# Substitutions in a minibinder against a Chryseobacterium DUF2141 domain-containing protein

Target sequence: MKQLIFLCILIFNFSHSQQKKHVSISFTTSEAKKGTLYIAVYDNSEKFLQTAVARFKTNYNGSKKRFVIKDLEEGKSISVSAYLDENADGKLDKNFLGIPLEPYGFSQNARGSFGPPKFEEASFTVKANNSLTINLK

Starting minibinder: DAQRVPPGQNSPDNAFAGFMFENELEFVRVSIRRTRRGIRQVQRAIRRASPSERRILRIILRLARILLRLLEEYLRENQ

A model of the two together, with the target as the first chain:
Amino acid sequence: MKQLIFLCILIFNFSHSQQKKHVSISFTTSEAKKGTLYIAVYDNSEKFLQTAVARFKTNYNGSKKRFVIKDLEEGKSISVSAYLDENADGKLDKNFLGIPLEPYGFSQNARGSFGPPKFEEASFTVKANNSLTINLK
Amino acid sequence: DAQRVPPGQNSPDNAFAGFMFENELEFVRVSIRRTRRGIRQVQRAIRRASPSERRILRIILRLARILLRLLEEYLRENQ
């Protein structure tokens, strides 16, 4: 009895060990632009656009940039946000209504009617060979 | 070639603060508040402006007042 219970616990724990995967993202702009591309990864609807699980920045110079997010748990639903900081102040510049003046985008190319999309609209499941495009507008 | 970014003031995870609204009426209420603030800022800028700058600022002020009336009317009709 006890040995079978140990075996079940061991098998259960081993089955829950998810392989880490990479997600490849191509960021695009409609024309050549220069700046710092800021990227955030979210795994939770409640913390979407508040507390990311990973944050990155990289150079952007041209109309396309490939980026790889590493060490993601396979089977997790995640979303990605990005913006292009064109004036090197580290911020997403906005007008007086709070509407962004710099290019931004979300995974699944999701966009909301009155702001960013909801987490669920931008989310995707991490798989072995994820590749997606995010258009920055 | 990417760098990790720590949490903080200029972190990408809260870059969309002020651009997040639960529904249309919240967007309209916030826009009214921001437009009223903008009108006051333009009025102050007109006092310091050159004649050519003042002409442009008065046009902006007129447009802002129209926007405010439309937003206020929309709110009255939809709440």
């Amino acid at each position: 009895m006890k040995q079978l219970i140990f075996l079940c616990i061991l098998i259960f724990n081993f089955s829950h060990s998810q392989q880490k995967k990479h997600v490849s993202i191509s960021f695009t702009t409609s024309e050549a632009k220069k700046g710092t591309l800021y990227i955030a990864v979210y795994d939770n609807s409640e913390k979407f656009l508040q507390t990311a699980v990973a944050r990155f920045k990289t150079n952007y110079n041209g109309s396309k940039k490939r980026f790889v997010i590493k060490d993601l748990e396979e089977g997790k639903s995640i979303s990605v946000s990005a913006y292009l900081d064109e004036n090197a102040d580290g911020k997403l510049d906005k007008n007086f209504l709070g509407i962004p003046l710099e290019p931004y985008g979300f995974s699944q190319n999701a966009r909301g009617s009155f702001g960013p999309p909801k987490f669920e609209e931008a989310s995707f499941t991490v798989k072995a060979n994820n590749s997606l495009t995010i258009n920055l507008k | 070639d990417a760098q990790r970014v720590p949490p903080g003031q200029n972190s990408p995870d809260n870059a969309f603060a002020g651009f997040m609204f639960e529904n249309e009426l919240e967007f309209v209420r916030v826009s009214i508040r921001r437009t009223r603030r903008g009108i006051r800022q333009v009025q102050r800028a007109i006092r310091r402006a050159s004649p050519s700058e003042r002409r442009i600022l008065r046009i902006i002020l007129r447009l802002a007042r129209i926007l405010l009336r439309l937003l206020e009317e929309y709110l009255r009709e939809n709440q």

All structures and outcomes described here are computed predictions, unverified by experiment.

## Asparagine 10 to histidine and serine 31 to proline

With His10 and Pro31, the binder is predicted to bind much more weakly than the starting design, which remains the current lead. Its loop residue Asn10 only grazes target Tyr38 and residues 89 to 91, while Ser31, in the first helix, grazes target Leu97. The candidate has no reliable pose. Proline may disrupt the helix, but either substitution could be responsible.

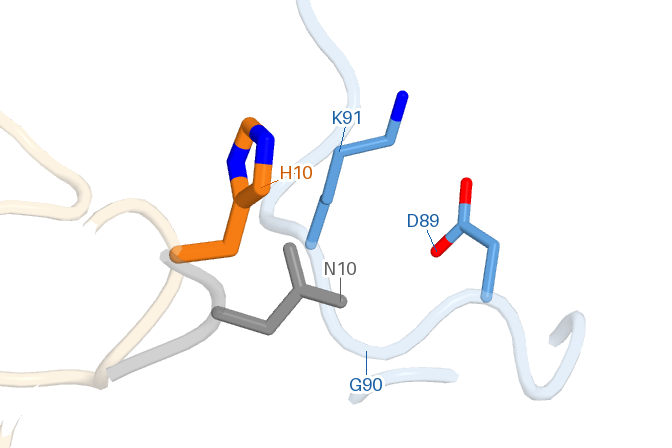
Asparagine 10 to histidine near target Asp89, Gly90 and Lys91, with the old side chain gray, the new one orange and target residues blue. Here and below, any dashes link polar atoms that lie close in one sampled model; only those that persist from model to model count as bonds in the text.

## Proline 51 to glycine and alanine 64 to leucine

Computed binding goes up with Gly51 and Leu64, and this candidate becomes the current lead. Loop position 51 makes no lasting target contact either way. In the second helix, leucine reaches target Phe96, which alanine did not. This hydrophobic contact plausibly explains the gain, although neither substitution is tested alone.

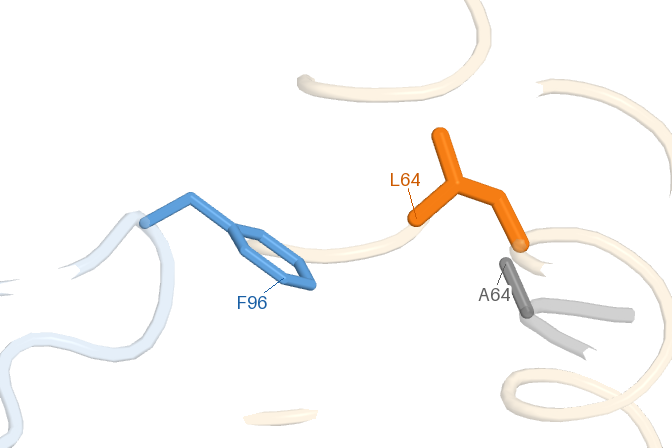
Alanine 64 to leucine beside target Phe96.

## Serine 31 to glycine

The Gly31 candidate is predicted to bind more weakly. Both residues brush target Leu97, so contacts do not explain the loss. Glycine's flexibility may destabilize the binder's first helix.

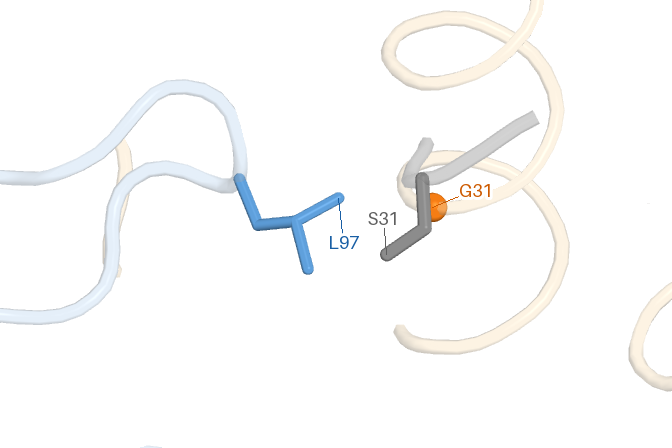
Serine 31 to glycine beside target Leu97.

## Alanine 2 to histidine and valine 5 to lysine

Introducing His2 and Lys5 sends computed binding sharply down, leaving no dependable pose. In the lead's N-terminal loop, Ala2 rests on target Phe67. Val5 lies against target Tyr38, Arg55, Phe56 and Lys57, hydrogen-bonding to Arg55 through its backbone. Lysine might be repelled by these basic neighbors, though its effect cannot be separated from histidine's.

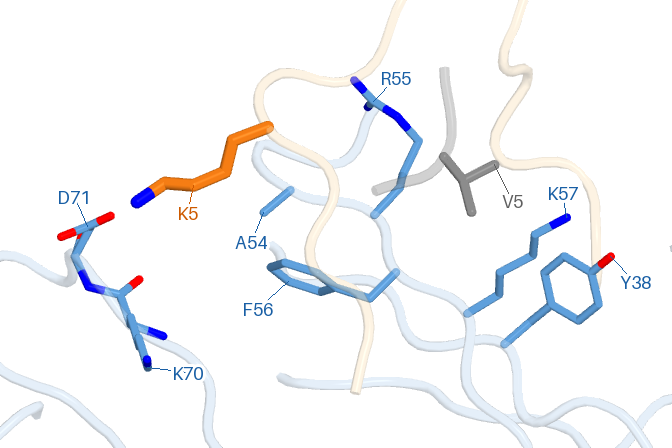
Valine 5 to lysine, overlaid on the lead's pose near target Tyr38, Arg55, Phe56 and Lys57.

## Phenylalanine 21 to isoleucine

With Ile21, the binder is expected to bind much more weakly, and its placement becomes uncertain. Loop residue Phe21 only skims target Phe114, too little to explain the loss. Its ring may instead support the loop's shape.

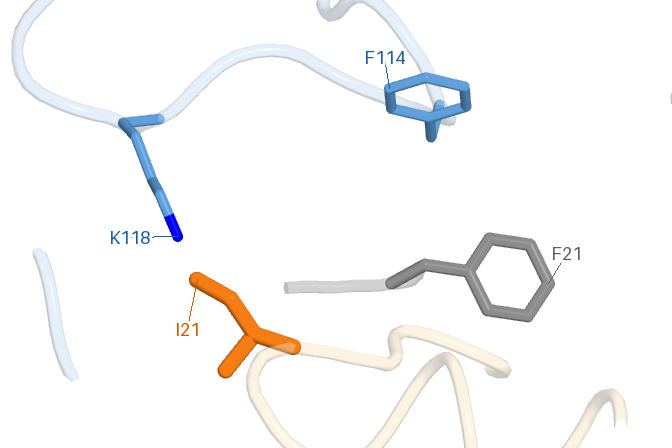
Phenylalanine 21 to isoleucine, overlaid on the lead's pose near target Phe114 and Lys118.

## Aspartate 13 to methionine

Computed binding goes down with Met13. In the binder's loop, Asp13 forms a salt bridge with target Arg55, hydrogen-bonds to Tyr42, Gln50 and Ala52, and lies against Thr51. Uncharged methionine merely brushes Leu49, Gln50 and Arg55. Binder Asn14 gains contact with target Leu49, but Val5 and Pro7 lose contacts, suggesting that aspartate also positions the surrounding loop.

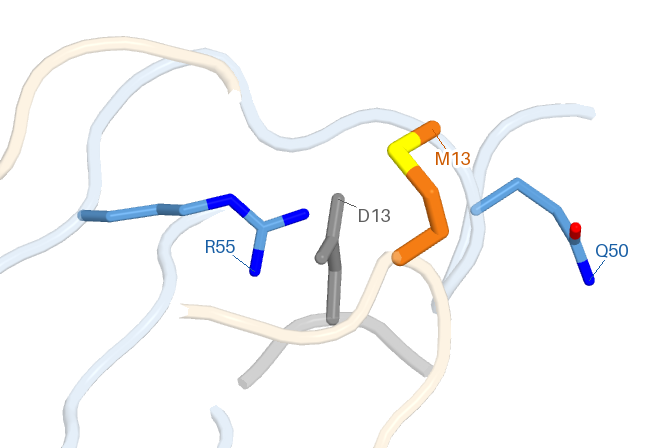
Aspartate 13 to methionine near target Gln50 and Arg55, with the old binder overlaid on the new pose.

## Glycine 38 to phenylalanine

The Phe38 candidate is predicted to bind more tightly and becomes the current lead, retaining Gly51 and Leu64. Glycine at this first-helix position has no persistent target contact. Phenylalanine joins binder Leu64 against target Phe96, probably burying more of that ring, and may also steady the helix.

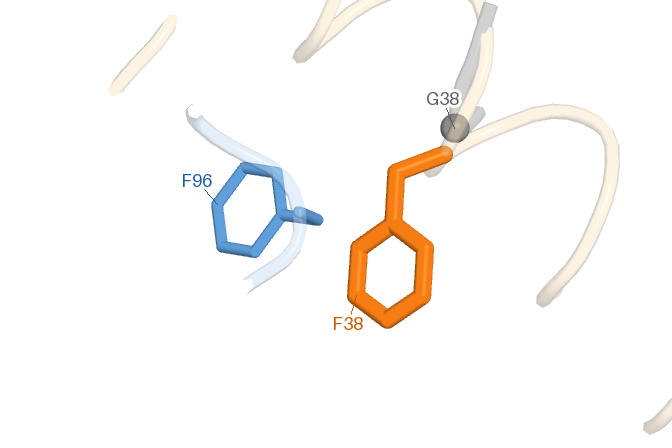
Glycine 38 to phenylalanine beside target Phe96.

## Alanine 2 to tyrosine

Tyr2 leaves computed binding essentially unchanged, so the lead keeps alanine. The larger side chain touches target Phe56 as well as Phe67, and binder Asp1 now hydrogen-bonds to target Thr58 through its backbone. There seems to be room here, but little reward for filling it.

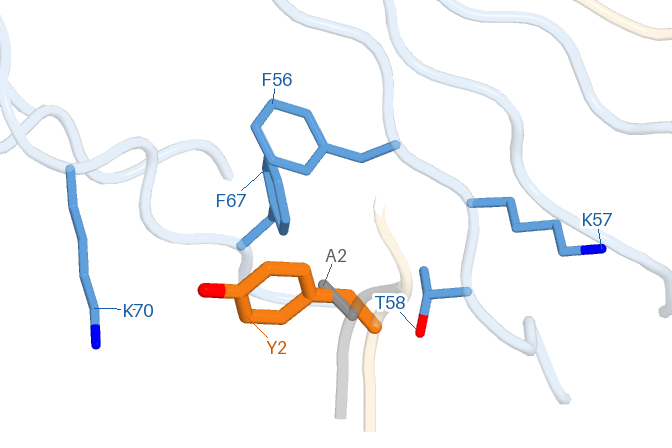
Alanine 2 to tyrosine near target Phe56, Thr58 and Phe67.

## Alanine 2 to histidine and phenylalanine 27 to histidine

With histidines at 2 and 27, the candidate is predicted to bind far more weakly and cannot be placed reliably. The lead's Ala2 contacts target Phe67, and its first-helix Phe27 meets target Phe114. A more polar ring may suit Phe114 poorly, but His2 also appeared in an earlier steep decline.

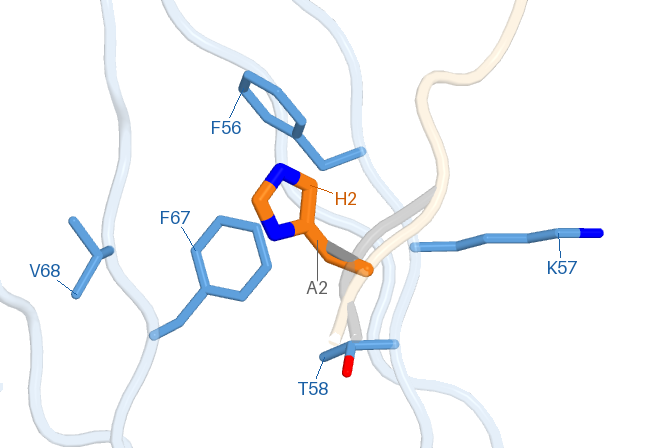
Alanine 2 to histidine near target Phe56 and Phe67.

## Aspartate 1 to glutamate and asparagine 14 to arginine

Computed binding holds roughly steady with Glu1 and Arg14, and neither is kept. Binder Asp1 hydrogen-bonds to target Thr58 and pairs with Lys65, whereas glutamate only grazes Lys57 and Thr58. Loop residue Arg14 settles against target Gln50, which asparagine only brushed. The effects may cancel, or both may be small.

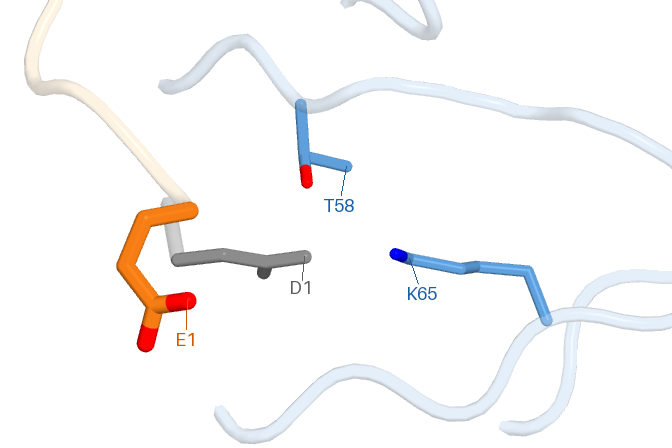
Aspartate 1 to glutamate near target Thr58 and Lys65.

## Aspartate 13 to tyrosine

The Tyr13 candidate is predicted to bind more weakly. Tyrosine lies against target Lys91, abandoning aspartate's hydrogen bonds and its salt bridge with Arg55. Binder Val5 and Pro7 again lose contacts, Asp1 switches from target Lys65 to Lys64, and Asn14 gains a hydrogen bond to target Leu49's backbone. As with methionine, a larger neutral residue seems unable to replace the compact acid.

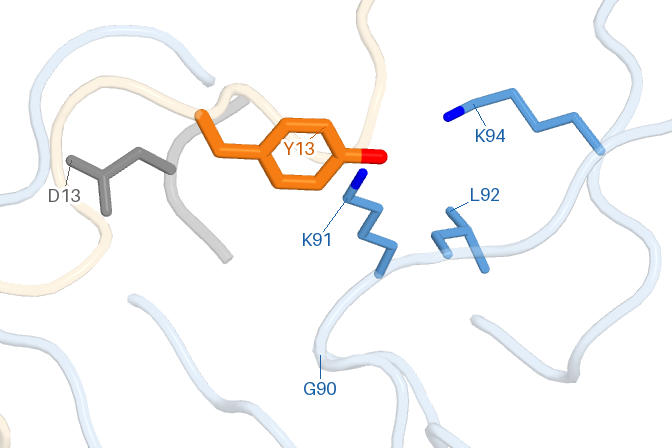
Aspartate 13 to tyrosine near target Gly90, Lys91, Leu92 and Lys94, with the old binder overlaid on the new pose.

## Glycine 18 to asparagine and phenylalanine 27 to leucine

Computed binding goes down steeply with Asn18 and Leu27, and no trustworthy pose emerges. Loop residue Gly18 sits lightly against target Leu97 and Gly98, where a side chain might crowd the interface. Leucine also removes the ring that meets target Phe114. Either could account for the loss.

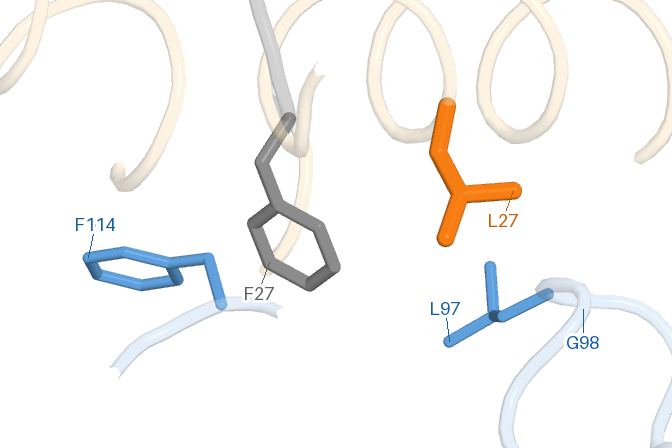
Phenylalanine 27 to leucine, overlaid on the lead's pose near target Leu97, Gly98 and Phe114.

## Alanine 2 to glutamine and glutamine 3 to lysine

With Gln2 and Lys3, predicted binding is about the same, and the lead stands. Gln2 adds target Phe56 to the Phe67 contact. Lys3 preserves the packing and backbone hydrogen bond with target Lys57. Such a bond needs no particular side chain, which may explain the tolerance.

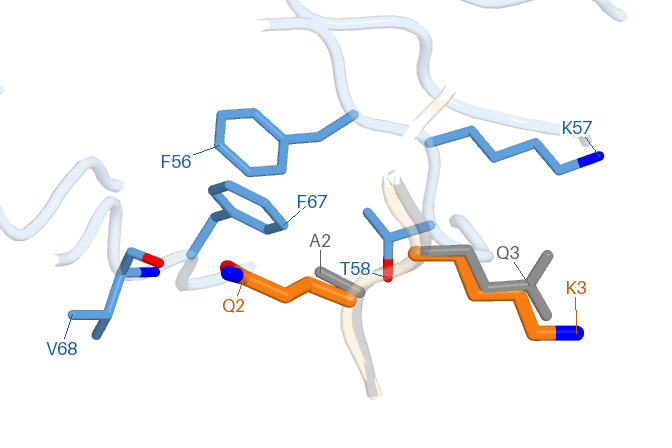
Alanine 2 to glutamine and glutamine 3 to lysine near target Phe56, Lys57 and Phe67.

## Phenylalanine 27 to valine and phenylalanine 38 to isoleucine

The candidate carrying Val27 and Ile38 is predicted to bind much more weakly, with no well-defined pose. It loses the rings facing target Phe114 and Phe96, respectively. Both replacements branch at the beta carbon, which helices tend to disfavor, but their separate effects are unknown.

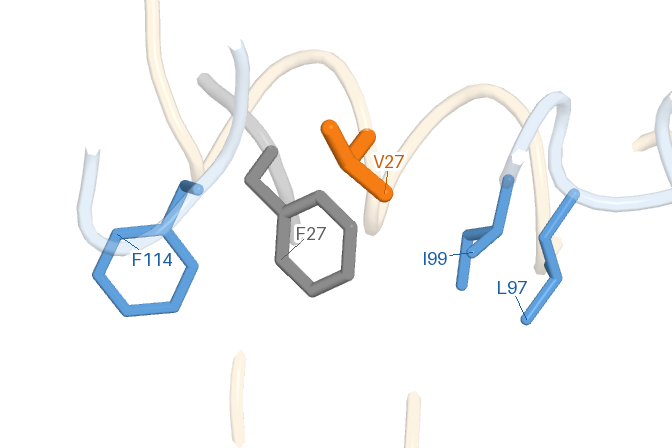
Phenylalanine 27 to valine, overlaid on the lead's pose near target Leu97, Ile99 and Phe114.

## Phenylalanine 38 to leucine

Leu38 lowers computed binding, although it still contacts target Phe96. Hydrophobicity alone seems insufficient here, and phenylalanine's broad, flat ring probably covers its partner better.

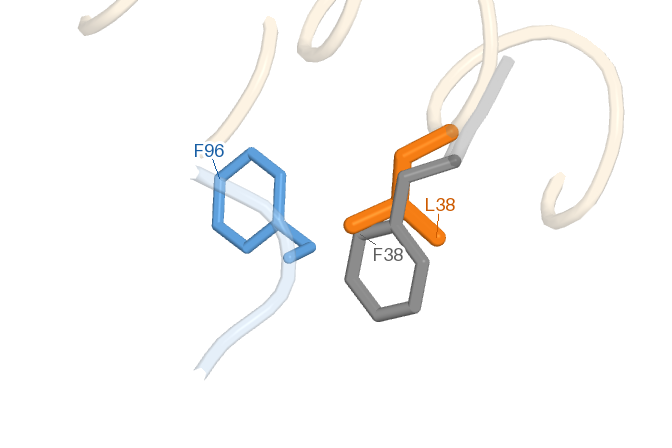
Phenylalanine 38 to leucine beside target Phe96.

## Serine 31 to valine

With Val31, the binder is predicted to bind far more weakly. Valine makes fuller contact with target Leu97 than serine does, so lost packing is not the evident cause. Like glycine and proline, valine may suit this stretch of helix poorly, and its bulk could also crowd the site.

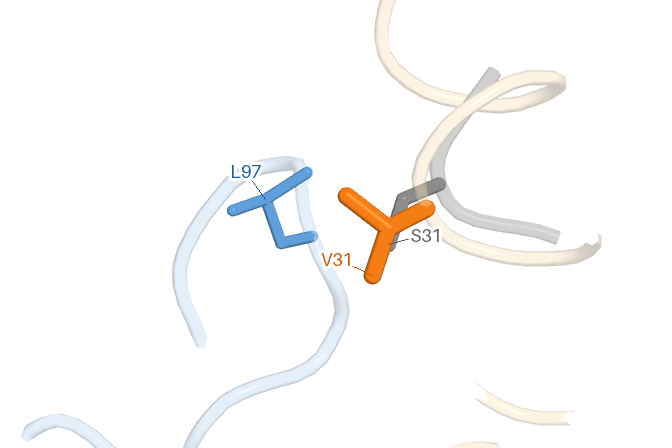
Serine 31 to valine beside target Leu97.

## Phenylalanine 16 to tyrosine

Computed binding is little changed by Tyr16, and the lead keeps phenylalanine. Either ring in this loop position nestles among target Leu49, Leu92, Tyr104, Phe106 and Pro116. Tyrosine also reaches Ser81 and hydrogen-bonds to Ala82's backbone. Binder Asp13 gains packing with target Gln50 but loses its bond to Tyr42. That exchange, or the cost of stripping water from the hydroxyl, may offset the new bond.

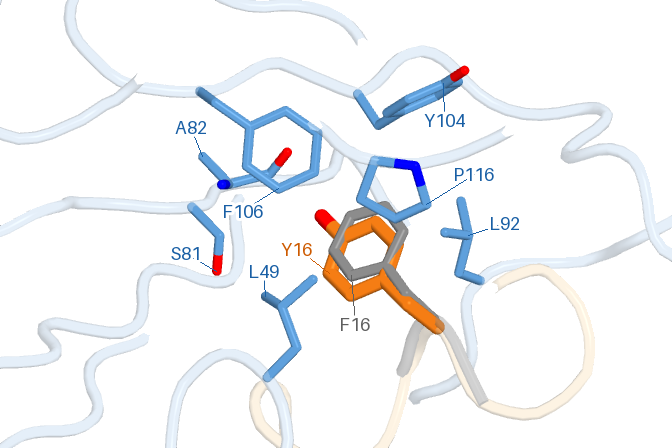
Phenylalanine 16 to tyrosine among target Leu49, Ser81, Ala82, Leu92, Tyr104, Phe106 and Pro116.

## The resulting design

The best design carries Phe38, Gly51 and Leu64. It is predicted to bind much more tightly than the starting design, with a confidently modelled interface.

Final sequence: DAQRVPPGQNSPDNAFAGFMFENELEFVRVSIRRTRRFIRQVQRAIRRASGSERRILRIILRLLRILLRLLEEYLRENQ

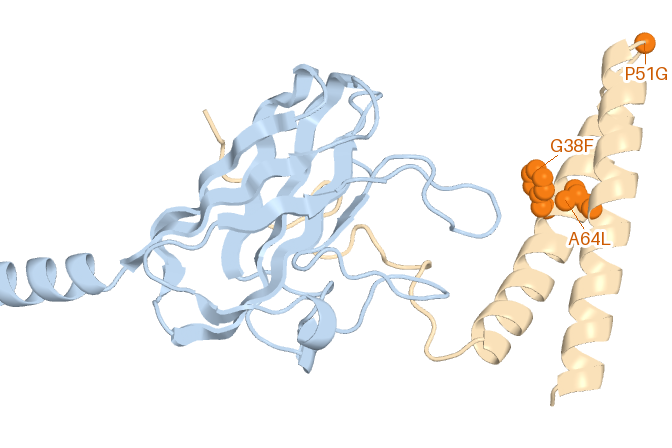
The final complex, with the target pale blue, the binder pale orange and side chains that differ from the start as orange spheres.

## What this target wants from a binder

The predictions favor an extended N-terminal loop in which binder Gln3 and Val5 pair through their backbones with target Lys57 and Arg55. Binder Pro12 rests on target residues 38 to 40, and position 13 calls for aspartate to engage target Arg55.

Hydrophobic side chains carry much of the remainder. Binder position 16 accepts phenylalanine or tyrosine, while Phe19 and Met20 flank target Pro116. On the helices, the predictions favor covering target Phe96 with binder Phe38, helped probably by Leu64, while Arg34 hydrogen-bonds to target Leu97's backbone. Binder Phe27 seems worth keeping against target Phe114, though it was only replaced alongside other residues.

The modelled outcomes argue against large neutral residues at binder position 13, isoleucine at 21, glycine or valine at 31, and leucine at 38. Histidine at 2, lysine at 5 and proline at 31 are suspect but untested alone. Extra contacts near the N-terminus bring no clear predicted gain, whereas lightly contacting residues such as Phe21 and Ser31 deserve to be preserved.